Client: What surface of the target does the binder cover?

Consultant: A long helical face of Streptococcus cingulin, possibly a single domain, with leucines and aromatic rings flanked by charged side chains. Every structure and binding outcome here is predicted, with nothing measured.

Client: The target sequence is MVTVLDQNENKINSLKLNLEKLEDNYHRENMEIEDKLYSLEDKKNELETYLQEVYEETSHFLRQNDSDGSTFMSLNRIIESYQMELIDEYENYKQTIIVQEENSRTQFLKDRVKLENDISSLEGRKYY

The starting binder, our initial parent sequence, is RPKLAAEGYGGTAVAKIIELLDRFEEFLVENLDDEDAKEYKAFVKKVKKKLKKKADDDDDDDDEDDKKEAMELAEEFAASLAQ

The two are predicted to dock like this:
């Protein structure tokens, strides 16, 4: 037979399990977000390397065929424009991931406070 | 392997670098002698192969609007370099 005290103890234990699951899920989400940020930066660095290779090879052929340097200045401008686009897209994706991290943290803190308050309320009632 | 936001970034950025290579190839092939043009084409093919191998791991969006935009940018680059 389950008493009112036993029902409260079972409910407290269930809420504590949910709190543990909430914390585990938040930790897992953080690890996924960190993986996303690392992969994004790694991809940006790799693509910048390819862009530099294109610049160097194109510069090589232009120096052999560009006596006054005007074409070389155009190459520099175009490469810089693509480099800026690459960085701008990186920052946009990075900002999206940062927002995801802030939303995850905010929701976690909100849910944790609610569970902690529910647990504290039930534990305080044990003596009344 | 987890799905990463970097996959979207990688696909878009790869497409832009391929577009750039096409623009440079069109201009340089017209302005280099046959031997140098062949050598530059081989370089472009090599880099494209590396980039497309990476993009095949990532989903790549290639439609008619992108192709038309690439043609317009290549014409603008060629006109700029001719100045």
């Amino acid at each position: 037979m389950v008493t009112v005290l036993d029902q409260n103890e079972n409910k407290i234990n269930s809420l504590k399990l949910n709190l543990e699951k909430l914390e585990d899920n938040y930790h897992r989400e953080n690890m996924e977000i960190e993986d996303k940020l690392y992969s994004l930066e790694d991809k940006k660095n790799e693509l910048e390397t390819y862009l530099q290779e294109v610049y160097e090879e194109t510069s090589h052929f232009l120096r052999q065929n560009d006596s006054d340097g005007s074409t070389f200045m155009s190459l520099n401008r175009i490469i810089e424009s693509y480099q800026m686009e690459l960085i701008d897209e990186y920052e946009n994706y990075k900002q999206t991931i940062i927002v995801q991290e802030e939303n995850s943290r905010t929701q976690f803190l909100k849910d944790r406070v609610k569970l902690e308050n529910d647990i504290s309320s039930l534990e305080g009632r044990k003596y009344y | 392997r987890p799905k990463l936001a970097a996959e979207g970034y990688g696909g878009t950025a790869v497409a832009k670098i391929i577009e750039l290579l096409d623009r440079f190839e069109e201009f340089l092939v017209e302005n280099l002698d046959d031997e140098d043009a062949k050598e530059y084409k081989a370089f472009v093919k090599k880099v494209k192969k590396k980039l497309k191998k990476k993009a095949d791991d990532d989903d790549d969006d290639d439609d008619e609007d992108d192709k038309k935009e690439a043609m317009e940018l290549a014409e603008e680059f060629a006109a700029s370099l001719a100045q």

In the binder's first helix, G10 only grazes target K43 and L47. Which is predicted to bind more tightly, G10Q or the parent sequence?

Consultant: Neither; they look equivalent, so G10 stays. Glutamine packs against target K43 and hydrogen-bonds to it, apparently for little gain.

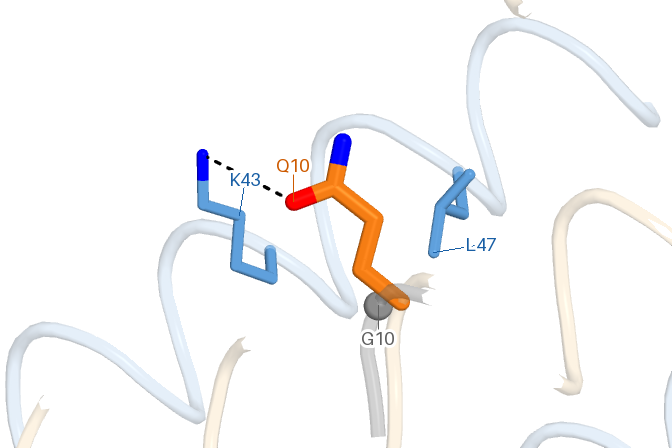
G10Q beside target K43 and L47, with the old side chain gray, the new one orange and target residues blue. These views use one predicted model apiece and draw its polar contacts as dashes; the text counts only contacts that most of the models share.

Client: Binder N31, at the end of that helix, brushes target N65. Should I expect N31Q to boost binding?

Consultant: Yes, a boost is predicted, and Q31 joins the parent sequence. The longer amide brushes target N65 and S67, contacts too light to explain the gain.

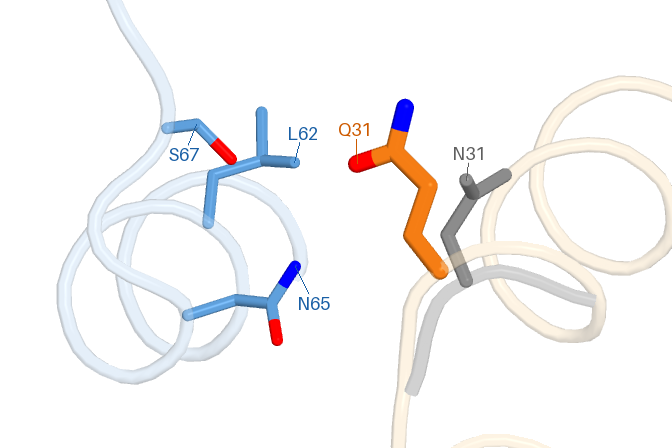
N31Q with target L62, N65 and S67.

Client: In the second helix, binder F43 rests on target E53, V54 and E57. Tighter or looser binding after F43L?

Consultant: Far looser, by prediction, with no reliable bound arrangement, so we keep F43. Leucine may lack the breadth to cover the valine and the glutamate stems.

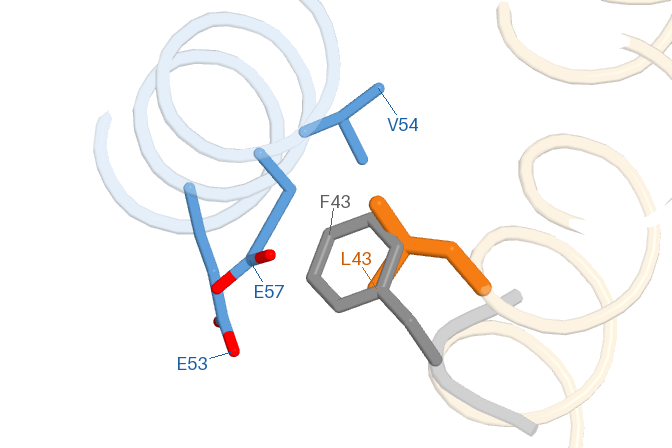
F43L with target E53, V54 and E57.

Client: Binder Y40 lies against target E57, T58 and F61, hydrogen-bonding to T58. Does the Y40K variant hold on as well as before?

Consultant: No, it is predicted to hold on much less well, and its placement is uncertain. Y40 stays. Lysine probably cannot supply the ring's packing and would put a charge in a partly buried spot.

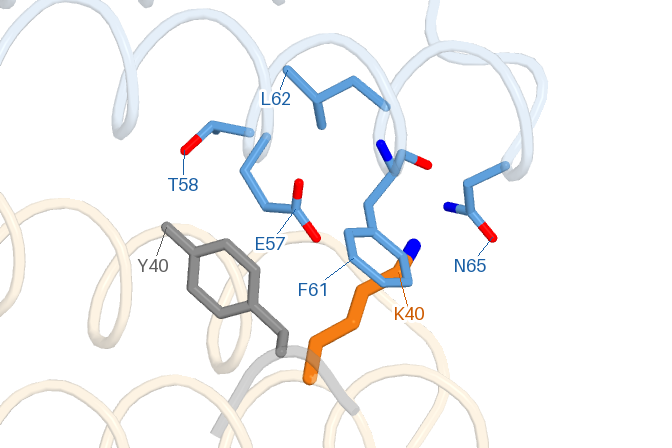
Y40K laid onto the earlier design's pose, with target E57, T58, F61, L62 and N65.

Client: Back to binder F43, over target E53, V54 and E57. Before I order F43Y, does it hurt binding?

Consultant: Yes, predicted binding suffers, so F43 remains. Tyrosine keeps only target E57, which binder Y40 stops touching, although binder E19 gains a hydrogen bond to target Y82. The hydroxyl may steer the ring off the hydrophobic valine.

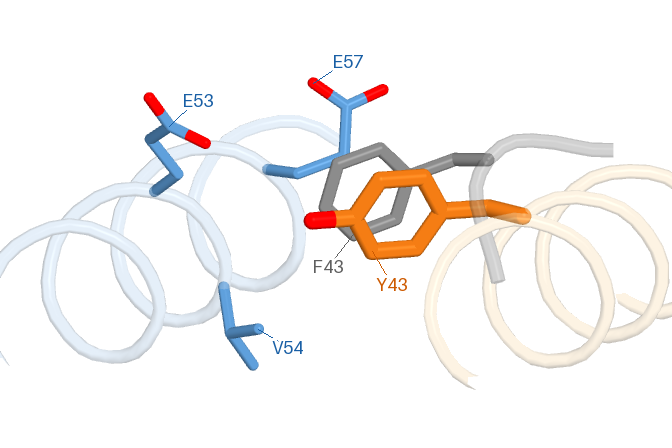
F43Y with target E53, V54 and E57.

Client: Binder E19, in the first helix, just reaches target Y82. Which should bind more tightly, E19T or the parent sequence?

Consultant: They are predicted to be equivalent, and E19 stays. Threonine makes no lasting contact, suggesting this position contributes little.

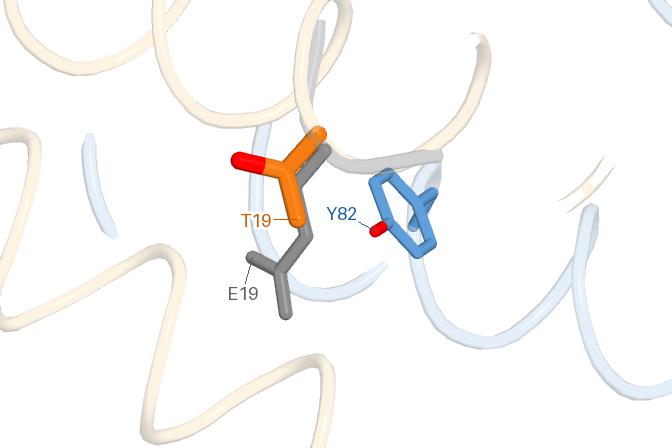
E19T with target Y82.

Client: Binder Y9 nestles among target L40, K43, K44, L86, E89, Y90 and Y93, hydrogen-bonding to the L86 backbone. Should I expect Y9W to boost binding?

Consultant: No, expect a decline, so we pass on it. Tryptophan keeps those neighbours and adds target L47, but loses the hydrogen bond. Its double ring may be too bulky for this pocket.

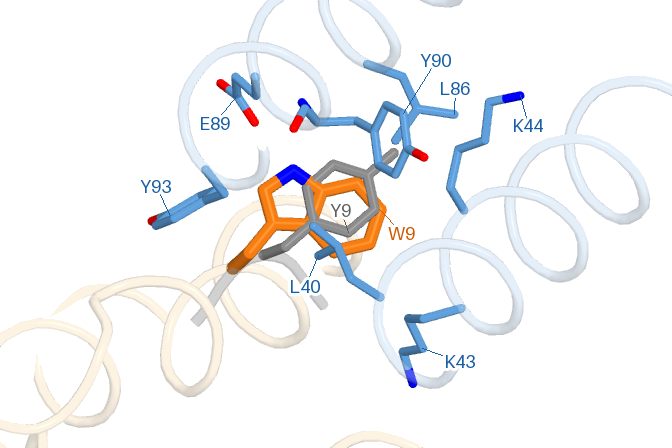
Y9W with target L40, K43, K44, L86, E89, Y90 and Y93.

Client: In the same helix, binder V14 skims target L47. Tighter or looser after V14L?

Consultant: Much looser in the prediction, so V14 stays. Leucine does pack against target L47, so the contacts don't explain the loss; crowding between the helices is one possibility.

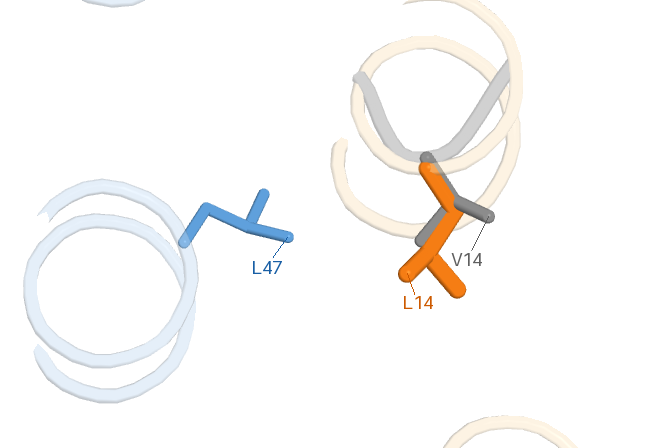
V14L with target L47.

Client: Binder Y9 fills that pocket, G10 grazes target K43 and L47, and A13 lightly touches target L47 and L86. With Y9F, G10Q and A13G together, does it hold on as well?

Consultant: Yes, and predicted to hold even better, so all three enter the parent sequence. F9 keeps the pocket contacts and adds target L47, without the hydrogen bond. Q10 packs on target K43, G13 skims L47, and binder L20 reaches target V54. A plain ring may suit the pocket, but no single replacement can take credit; G10Q alone looks neutral.

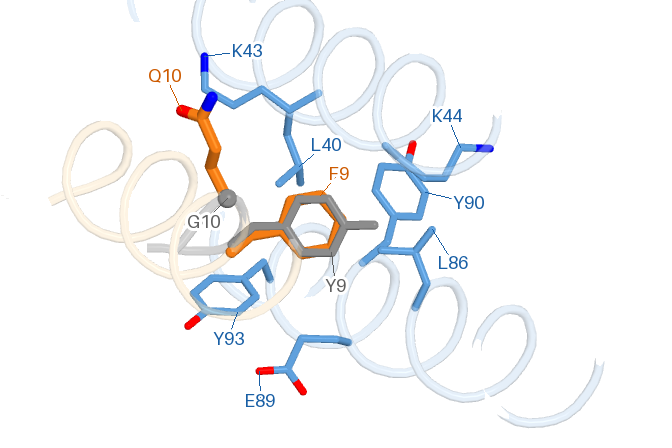
Y9F and G10Q with target L40, K43, K44, L86, E89, Y90 and Y93.

Client: Binder P2, in the opening loop, has no persistent target contact. Before I order P2V, does it hurt?

Consultant: No, it is predicted to be essentially neutral, and P2 stays. Valine makes no lasting contact either.

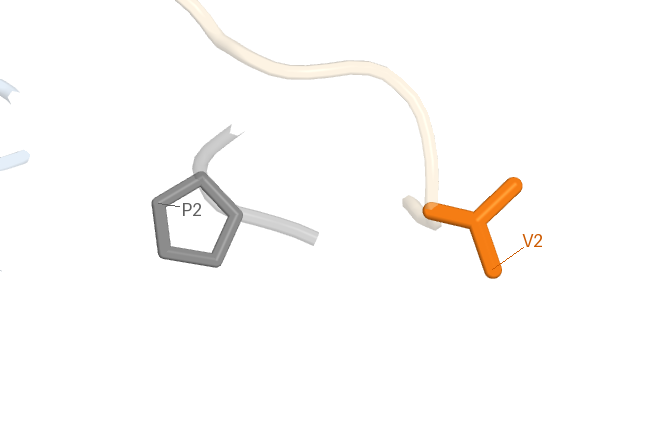
P2V with the old binder laid onto the new pose and no target residue near enough to draw.

Client: In the first helix, binder A5 touches target Y93 and I97, while T12 brushes target E89 and Y93. Which binds more tightly, the A5E and T12K variant or the parent sequence?

Consultant: The variant, by prediction, and both replacements carry forward. E5 keeps alanine's contacts, forms a salt bridge with target K36 and hydrogen-bonds to target Q100. K12 still only brushes its neighbours. The new polar pairings are a plausible cause, though neither replacement is tested alone.

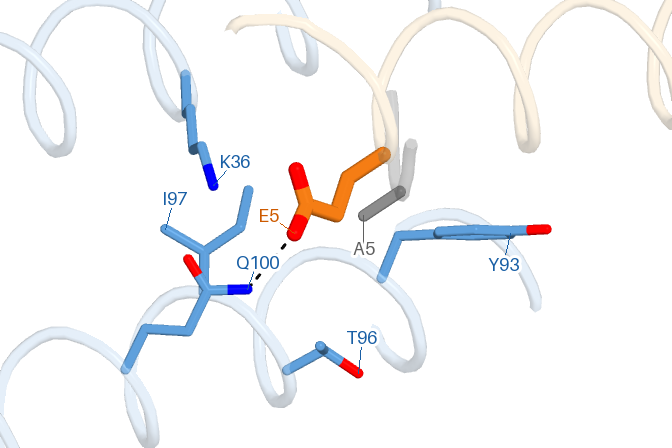
A5E with target K36, Y93, T96, I97 and Q100.

Client: Binder K50, in the second helix, lies on target Y50. Should I expect K50R to boost binding?

Consultant: No, expect no change; K50 stays. Arginine keeps that contact and forms a salt bridge with target E53, while binder V47 also reaches target Y50. An exposed ion pair may gain little because water competes for both charges.

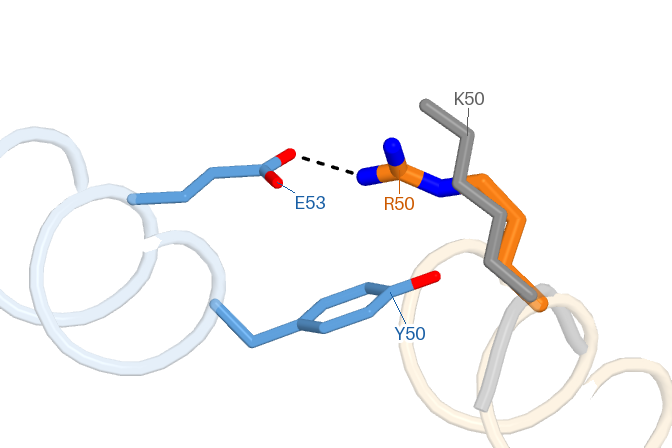
K50R with target Y50 and E53.

Client: Binder F9 occupies the pocket around target L86 and Y90, and K16 lies on target Y82 and forms a salt bridge with E85. Tighter or looser after F9Y with K16E?

Consultant: Far looser is the prediction, with no dependable pose, so neither is kept. Earlier designs accommodate tyrosine there, so I suspect repulsion between binder E16 and target E85, although this variant cannot separate the two replacements.

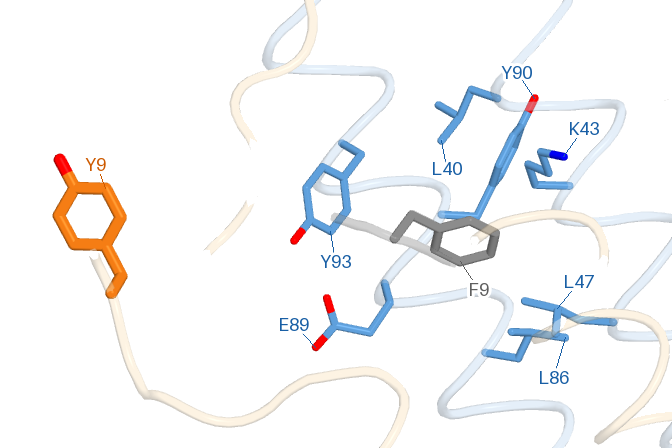
F9Y laid onto the earlier design's pose, with target L40, K43, L47, L86, E89, Y90 and Y93.

Client: In the first helix, binder F24 spans target V54, T58, L75, I78 and I79. Does F24L hold on as well?

Consultant: Yes, just as well in the prediction, though F24 stays. Leucine retains only target L75, but binder L20 picks up target I79. Neighbouring hydrophobic side chains may share the work here.

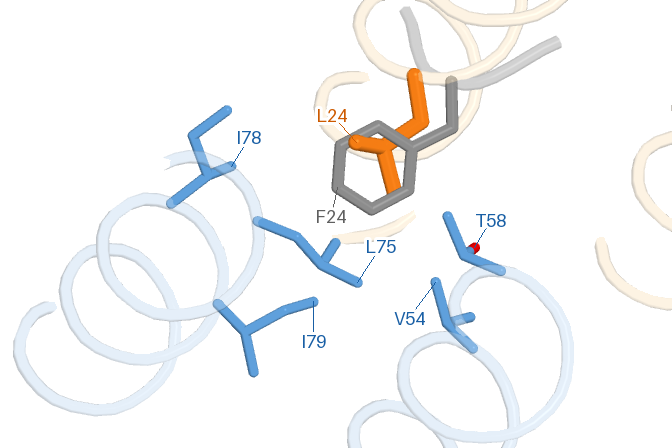
F24L with target V54, T58, L75, I78 and I79.

Client: Binder A6 touches target S39, binder E39 touches target F61, and binder F43 covers target V54 and E57. Before I order A6T, E39R and F43Y together, do they hurt?

Consultant: Yes, predicted binding suffers, and none is kept. The binder shifts: its T6 meets target L40 and K43, its R39 remains on F61, and its Y43 keeps only E57. Binder E5 also loses target I97. F43Y is a suspect given its result alone, but the others may contribute.

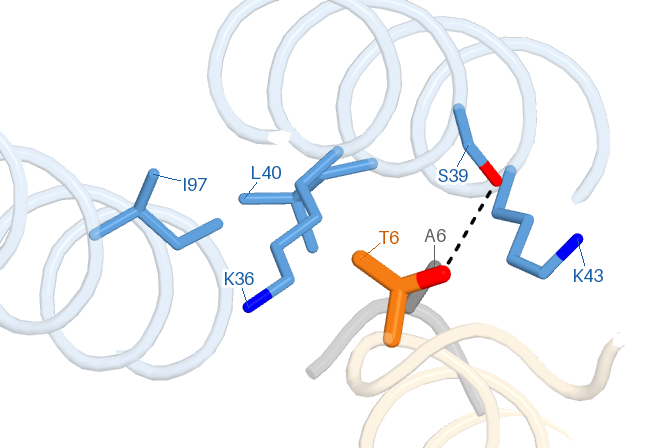
A6T with target K36, S39, L40, K43 and I97.

Client: In the third helix, binder A70 has no regular target contact and L81 grazes target I78. Which binds more tightly, A70H with L81D or the parent sequence?

Consultant: Neither; the predictions look equivalent, so the parent sequence stands. Neither new residue stays in touch with the target, suggesting both positions are peripheral.

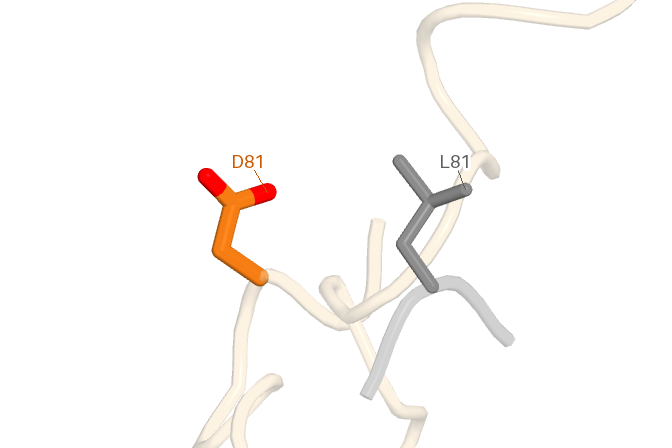
L81D with the old binder laid onto the new pose and no target residue near enough to draw.

Client: Binder L20, midway along the first helix, sits against target V54 and Y82. Should I expect L20H to boost binding?

Consultant: No, expect a steep decline, with no trustworthy bound pose. L20 stays. Histidine's polar ring probably pays to shed water in this greasy stretch.

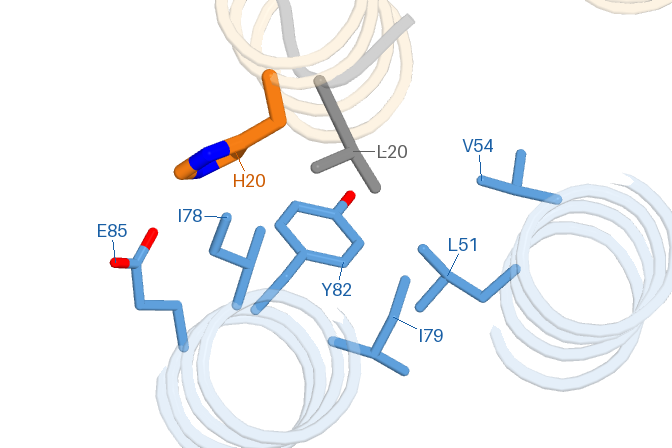
L20H with target L51, V54, I78, I79, Y82 and E85.

Client: Binder K16 contacts target Y82 and E85, binder F43 covers target V54 and E57, and binder K50 lies on target Y50. Tighter or looser after K16I, F43Y and K50R?

Consultant: Neither, really, by prediction, so none is adopted. I16 trades the salt bridge for packing on target Y82, E85 and L86. Binder Y43 keeps only target E57, and R50 merely brushes target Y50 and E53. Nearby, binder G8, K12 and E19 gain contacts with target Y93, E89 and Y82, respectively. These gains may offset the tyrosine's cost, and the salt bridge appears dispensable in this combination.

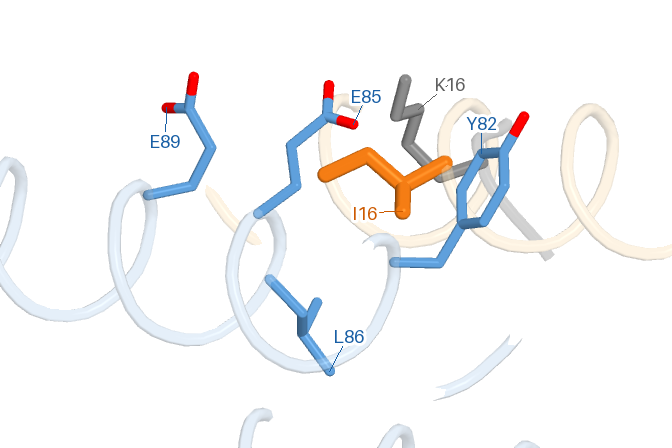
K16I with target Y82, E85, L86 and E89.

Client: Which design comes out best overall?

Consultant: The one carrying A5E, Y9F, G10Q, T12K, A13G and N31Q. It is predicted to bind far better than the start, with a confidently modelled interface. Its sequence is RPKLEAEGFQGKGVAKIIELLDRFEEFLVEQLDDEDAKEYKAFVKKVKKKLKKKADDDDDDDDEDDKKEAMELAEEFAASLAQ

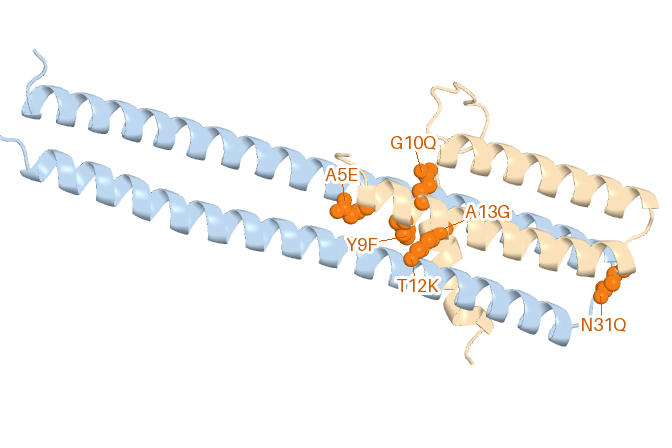
The final complex, with the target pale blue, the binder pale orange and side chains that differ from the start as orange spheres.

Client: What does this target want from a binder?

Consultant: The predictions favor a strip of well-fitted hydrophobic side chains. Binder position 9 wants a single aromatic ring in the pocket around target L40, L86 and Y90, with phenylalanine in the best design. Position 20 suits leucine against target V54 and Y82, position 40 tyrosine against target T58 and F61, and position 43 phenylalanine over target V54. Position 24 accepts phenylalanine or leucine.

At the edges, they favor glutamine at binder position 31 and, as part of a pair, glutamate at 5 facing target K36. Position 16 takes lysine or, in combination, isoleucine.

They disfavor histidine at binder position 20, lysine at 40, tryptophan at 9, leucine at 14 or 43, and usually tyrosine at 43. An acid at 16, facing target E85, is suspect too. An added surface hydrogen bond or salt bridge does not by itself promise better predicted binding.